Scientist: How does a nanobody hold a site where hydrophobic helical side chains lie beside glutamates and a loop with polar groups? The target is the mannose-specific EIIAB component of the PTS system from Bacillota, possibly just one domain of it.

The target sequence is: MKKILIATHGNLASGAKSTLEFLVGNIVDITCIDAYVDPDENLIDILENYFSKIDADDEVIVFTDIKGGSVNQKIIQYIMKPNIFLITGFNLPILLELAIMDKKITVENLEEMIDICKNQLELIKIDMKRESDDDFLE

The starting nanobody is: EVQLVESGGGQVETGGSLRLSCQASGSVSKIKFVAWFRQRPGKEREFVATIFTGIDYTTYGSSVKGRFTISRDNAKSTVYLQMNSLKPEDTAVYYCYARLQSSDSWGQGTQVTVSS

Predicted starting complex, target first:
């Protein structure tokens, strides 16, 4: 079964889950961890509880906010299992793509998708010179 | 619920073009995204393209990127798949798929045949 875990410093994870479900509906099992928001919560215990429920037949994609940050570092130990994949520095496009993906998850198809999606982080510029009129044919 | 009807399939020569249509009816305003899938002879069904109706973002399978374009016309409740530079390996039954919040719908499929 495909499962998504989003884990971030602060409420980015719950915001990302909310936006993703708004755009794609309830297509995939999404869990979010808003790390360090509640000072009484222990992140290590939360992660152990989550991963203890993962079966060998599950495919788990984990998203973290910052490469090398404490949330990312605490999750690295779990990717020793072949059915758990960890992606850091996510954007909305990679969340969308992997939420709707309908084939078996492999390193190859994840790397391909990441290459496509990272190009959506882009400085938008205004071209002050008028383009060709060809684009008005609708 | 949403009903989907595909059209525009047919036979075309290698290098040619076709445009598929998927017309939606029913609770069309509730659709989150529309996708095209295809099933080639003897193969599992595979992803072709998606359009997310809330943000007009589009995605493509690697085998069709750069050749196929998904688009929509909201006035006609229709999603299109423009297929250019067609190859024999694009021969398949093409299915339209719509996702709502908690349900989905499939069209009946339309045959595309690309001859050598």

Colleague: It has to cover the nonpolar surface while finding partners for the polar groups it buries. All structures and binding effects here are computed, not measured. Numbering runs sequentially along each chain, with no antibody scheme.

Scientist: With that design as the reference, the opening step is Arg99→Met in the binder's CDR3. The arginine hydrogen-bonds to the backbone of target Asn26 and rests against Ile27. What happens?

Colleague: The variant ranks far lower and has no reliable predicted pose. Methionine keeps much of the length, so losing the polar tip may be the problem.

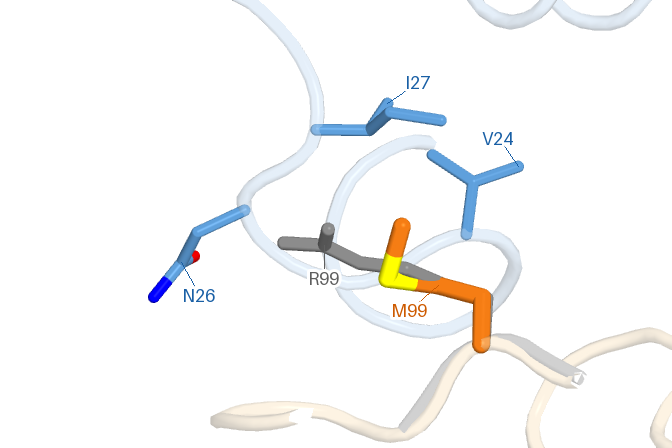
Arg99→Met, overlaid on the earlier pose near target Val24, Asn26 and Ile27, with the old side chain gray, the new one orange and target residues blue. In every panel, a dashed line is a polar contact in that particular model; the text counts only contacts that most of the models share.

Scientist: What about Lys32→Leu in CDR1? The lysine hydrogen-bonds to the backbone of target Phe22 and lies against Leu23 and Val24.

Colleague: That is predicted to destabilize the complex greatly, leaving its arrangement uncertain. Leucine could suit the hydrophobic neighbors, but cannot replace the amine, which probably anchors CDR1 near the end of this target helix.

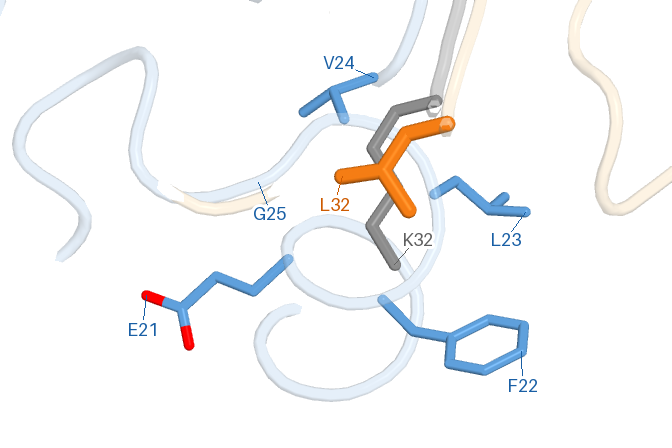
Lys32→Leu beside target residues Glu21 through Gly25.

Scientist: Gly54 in CDR2 has no consistent contact with the target. How does Gly54→Ala fare?

Colleague: It comes out ahead in the prediction and becomes the reference. Alanine just grazes target Phe22 and Leu23. Its methyl may add a little hydrophobic contact, or restrain a loop that glycine leaves flexible.

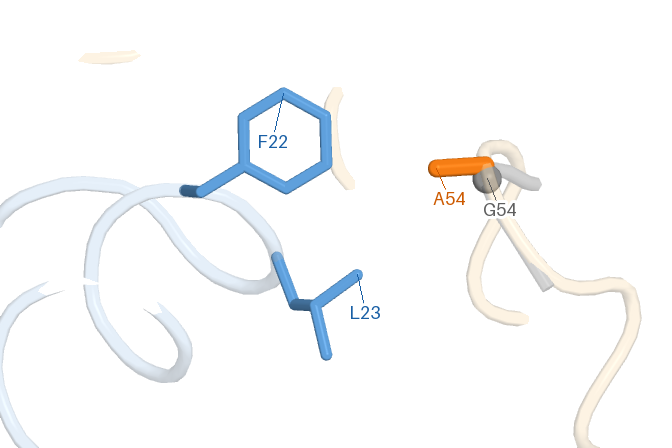
Gly54→Ala near target Phe22 and Leu23.

Scientist: Now Thr50→His in CDR2 comes with Arg99→His. The threonine sits against target Ile100, and the arginine at Asn26 and Ile27.

Colleague: The modelled interaction gets much weaker. His50 still meets Ile100 and hydrogen-bonds to target Glu97, as binder Thr59 now does. His99 keeps Ile27 but lacks the Asn26 bond, and binder Tyr57 leaves target Leu96. The rings may disturb the fit, though neither can be blamed separately.

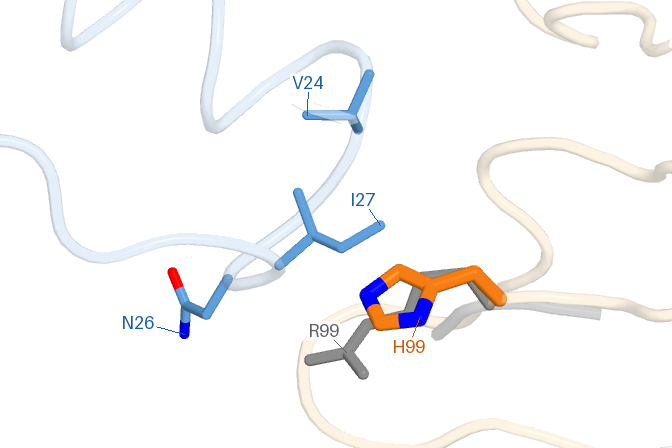
Arg99→His near target Val24, Asn26 and Ile27.

Scientist: And Arg99→Gln alone, replacing that same partner of Asn26 and Ile27?

Colleague: It ranks about level, and the reference keeps arginine. Glutamine touches Ile27 without the Asn26 backbone bond, so neither that bond nor the charge appears essential. Given methionine's result, I infer that a flexible side chain with a polar end suits this position.

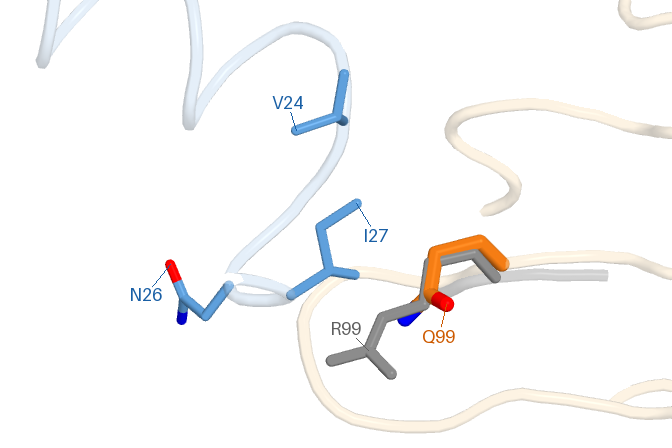
Arg99→Gln near target Val24, Asn26 and Ile27.

Scientist: Binder Phe33 in CDR1 lies against target Val24, Ile27 and Ile100. What does Phe33→Trp do?

Colleague: It is expected to enhance affinity, and joins Ala54 in the reference. Tryptophan keeps those contacts and adds a hydrogen bond to the Val24 backbone. Elsewhere, binder Gln101 gains a bond to the backbone of target Glu21, while framework Phe37 loses touch with target Asp102. The indole probably fits because it offers both a broad nonpolar face and an NH donor.

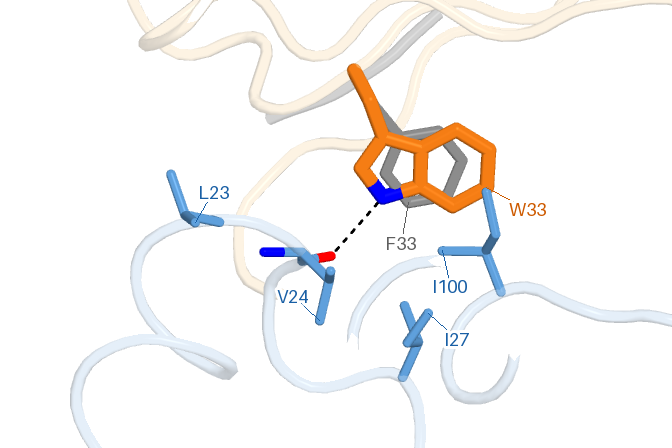
Phe33→Trp among target Leu23, Val24, Ile27 and Ile100.

Scientist: This step combines Phe52→Leu in CDR2 with Arg99→Lys. The phenylalanine covers target Val24, Leu96 and Ile100, and the arginine still has its Asn26 bond and Ile27 contact.

Colleague: The pair falls far behind in the prediction. Leu52 no longer reaches Ile100, and Lys99 retains only Ile27. Binder Tyr57 loses target Pro93, while Thr59 gains a bond to Glu97. Since glutamine manages without the Asn26 bond, I suspect the lost ring, but the effects aren't separated.

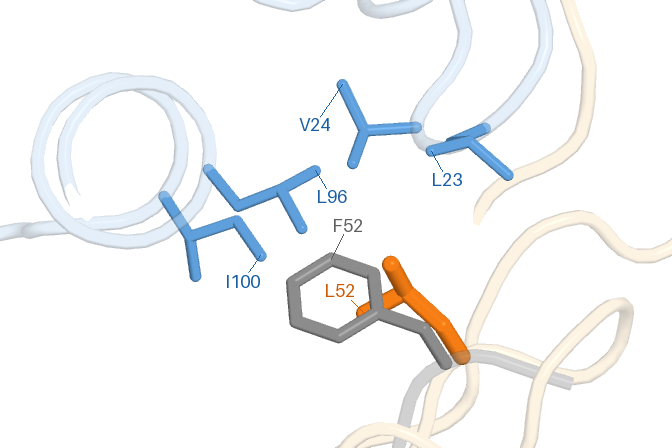
Phe52→Leu among target Leu23, Val24, Leu96 and Ile100.

Scientist: How about Tyr57→Asp in CDR2 with Ser102→Asn in CDR3? The tyrosine contacts target Pro93, Leu96 and Gln120, and the serine hydrogen-bonds to Asn26.

Colleague: Together they rank far lower, and no dependable pose emerges. Aspartate would put a charge by a largely nonpolar patch and near target Glu97. That is a plausible cause, though this pair alone cannot establish it.

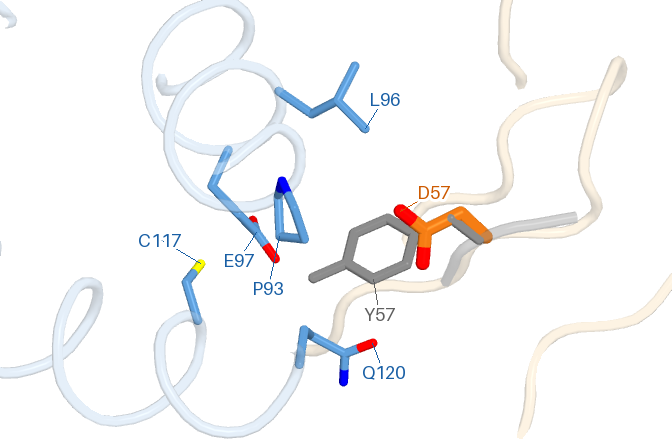
Tyr57→Asp, overlaid on the earlier pose near target Pro93, Leu96, Glu97, Cys117 and Gln120.

Scientist: Take Lys32→Pro with Ala54→Trp. In this reference the lysine bonds to the Phe22 backbone, and the alanine brushes Phe22 and Leu23.

Colleague: They are expected to reduce affinity sharply, and the binder cannot be placed with confidence. Proline removes the amine and constrains the loop, while tryptophan may be too bulky at 54. Either could be responsible.

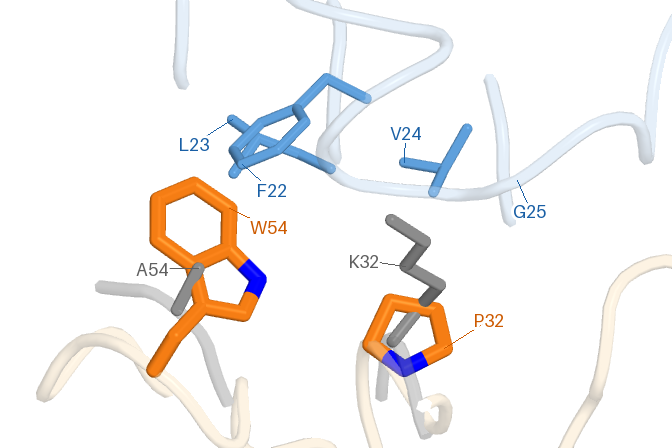
Lys32→Pro and Ala54→Trp, overlaid on the earlier pose near target Phe22, Leu23, Val24 and Gly25.

Scientist: What of Trp33→Leu? The indole touches Val24, Ile27 and Ile100 and bonds to the Val24 backbone.

Colleague: The modelled interaction becomes far weaker, with no trustworthy pose. Phenylalanine holds this spot without a hydrogen bond, so leucine's likelier shortcoming is the lack of a broad aromatic face spanning those target side chains.

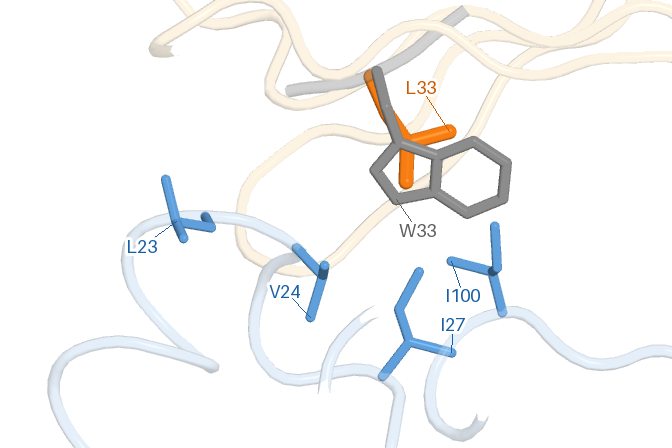
Trp33→Leu among target Leu23, Val24, Ile27 and Ile100.

Scientist: Next, Thr53→Ile in CDR2 accompanies Ser102→Asn. The threonine has no persistent target contact, and the serine bonds to Asn26.

Colleague: The combination is predicted to stabilize the complex, so both enter the reference. Ile53 makes no lasting contact either, and Asn102 keeps the bond to Asn26. The contacts don't explain the gain, and neither substitution can take the credit. Asn102 is evidently tolerated, though, which points to Asp57 as the trouble in the earlier pair.

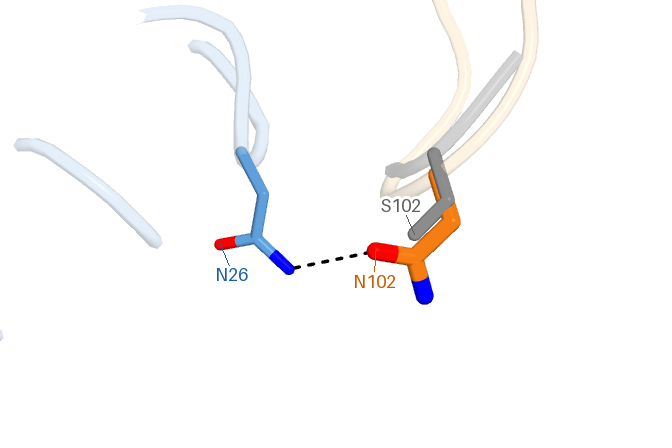
Ser102→Asn beside target Asn26.

Scientist: Binder Tyr57 now rests on target Leu96 and Gln120. What follows from Tyr57→Gly?

Colleague: The design ranks much lower. Glycine makes no stable contact with the target, so the ring's coverage of this patch probably matters, although added loop flexibility could contribute.

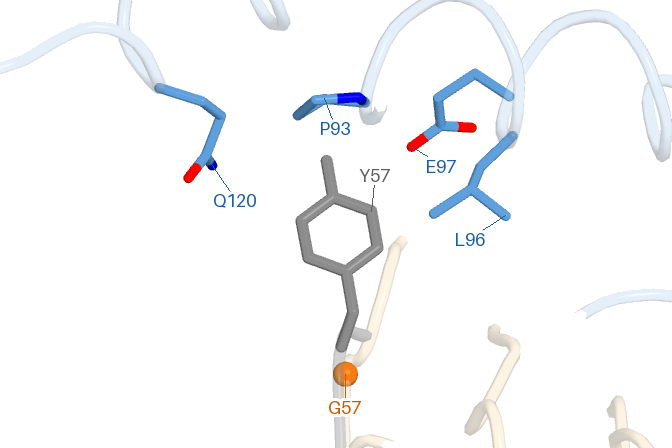
Tyr57→Gly near target Pro93, Leu96, Glu97 and Gln120.

Scientist: And Tyr57→Glu, at that same contact with Leu96 and Gln120?

Colleague: It comes out far behind in the prediction. Glutamate only skims Gln120 and misses Leu96. Repulsion from target Glu97 is possible, but uncharged glycine also fares badly, so the missing ring is the simpler shared explanation.

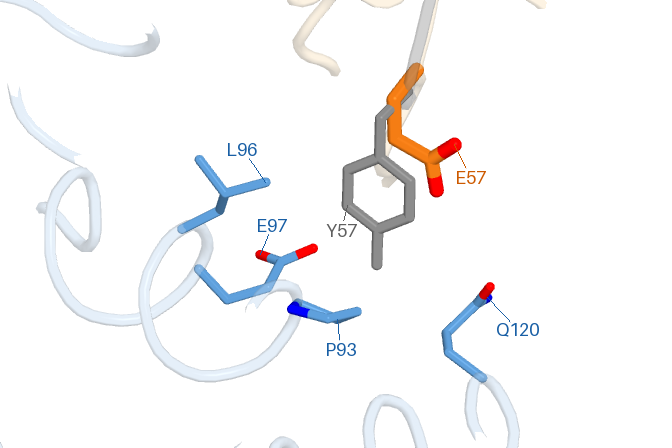
Tyr57→Glu near target Pro93, Leu96, Glu97 and Gln120.

Scientist: Consider Phe52→Ile on its own, where the ring meets Val24, Leu96 and Ile100.

Colleague: The modelled interaction gets weaker. Yet isoleucine keeps those contacts and adds target Leu23, while Thr59 bonds to Glu97. The contacts alone don't account for the decline. Perhaps a flat ring fits between these helices more snugly than a branched chain.

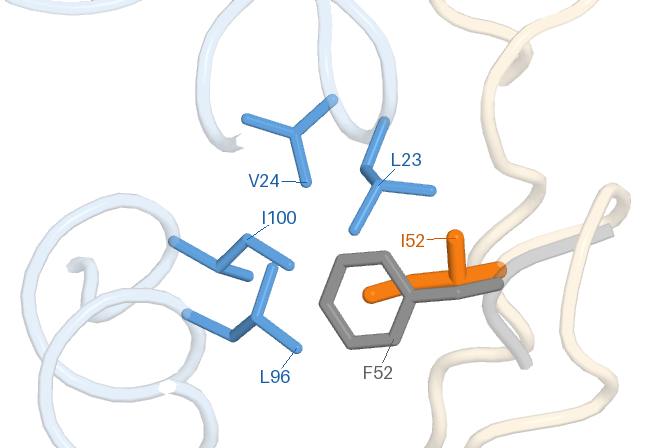
Phe52→Ile among target Leu23, Val24, Leu96 and Ile100.

Scientist: What if Phe52→Leu is paired with Asn102→Phe? Binder Phe52 has those same hydrophobic partners, and Asn102 bonds to target Asn26.

Colleague: A large loss of affinity is predicted. Leu52 again misses Ile100. Phe102 leans on Asn26 without a hydrogen bond, and binder Gln101 stops packing against that residue, though the Thr59 bond to Glu97 reappears. Poorer hydrophobic coverage and the lost polar partner may both contribute.

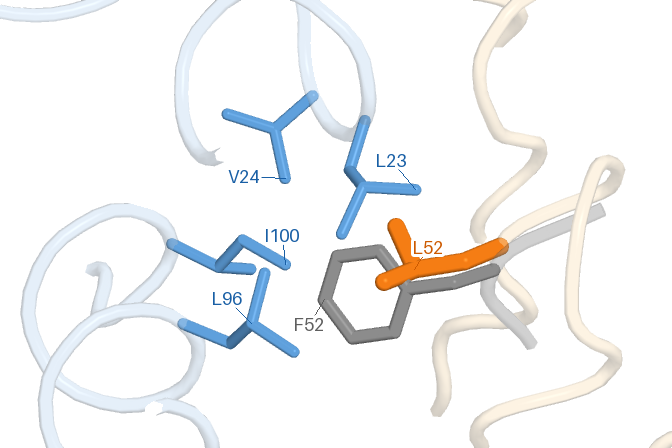
Phe52→Leu among target Leu23, Val24, Leu96 and Ile100.

Scientist: How does Lys32→Val do, replacing the side chain that bonds to the Phe22 backbone?

Colleague: It ranks far lower, with no well-defined pose. Like leucine and proline, valine has no side-chain donor, which supports the idea that this position needs lysine's reach and amine.

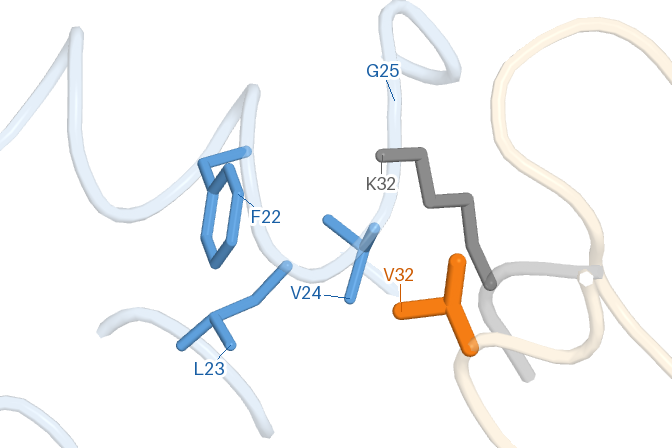
Lys32→Val near target Phe22, Leu23, Val24 and Gly25.

Scientist: And Thr50→Arg, where the threonine touches target Ile100?

Colleague: That is predicted to destabilize the complex substantially. Arginine still touches Ile100 but forms no salt bridge with nearby Glu97. Binder Trp33 loses Ile27, and Arg99 loses its Asn26 bond. The extra bulk may displace neighboring contacts, as it might with histidine here.

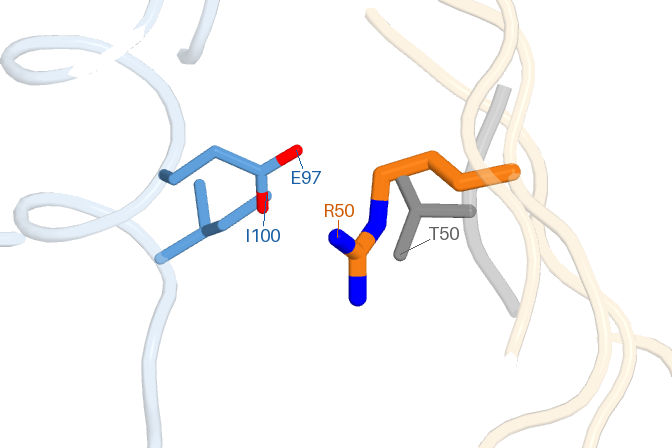
Thr50→Arg near target Glu97 and Ile100.

Scientist: Which design is best overall?

Colleague: The reference carrying Phe33→Trp, Thr53→Ile, Gly54→Ala and Ser102→Asn. It ranks far above the start, and its predicted interface is moderately confident.

Its sequence is: EVQLVESGGGQVETGGSLRLSCQASGSVSKIKWVAWFRQRPGKEREFVATIFIAIDYTTYGSSVKGRFTISRDNAKSTVYLQMNSLKPEDTAVYYCYARLQNSDSWGQGTQVTVSS

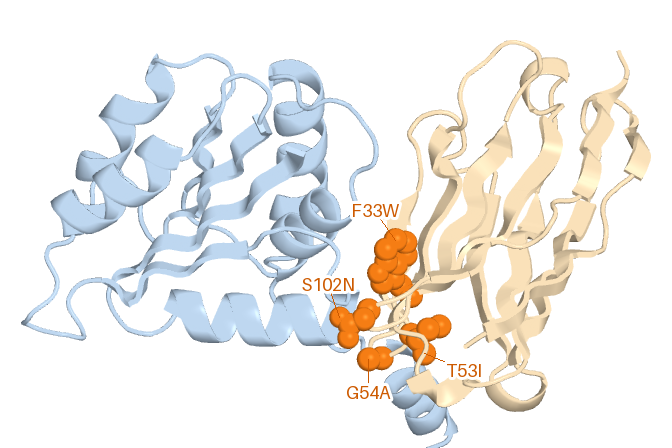
The final complex, with the target pale blue, the binder pale orange and side chains that differ from the start shown as orange spheres.

Scientist: So what does this target want from a binder?

Colleague: The predictions favor aromatic rings over its hydrophobic surface: Trp33 against target Val24, Ile27 and Ile100, Phe52 against Val24, Leu96 and Ile100, and Tyr57 against Leu96 and Gln120. Around them, they favor hydrogen bonds to the target's helix end and loop, from Lys32 to the Phe22 backbone, Trp33 to the Val24 backbone, and Gln101 and Asn102 to Asn26. Position 99 accepts arginine or glutamine. Small side chains do well at 50 and 54, with alanine preferred to glycine at 54, while Ile53 and Asn102 are supported only as a pair.

The predictions disfavor nonpolar replacements at 32 and 99, aliphatic ones at 33 and 52, glycine or acids at 57, and bulk at 50. New hydrogen bonds to target Glu97 appear only in variants that rank lower, so they seem a poor trade for the aromatic fit and backbone anchoring.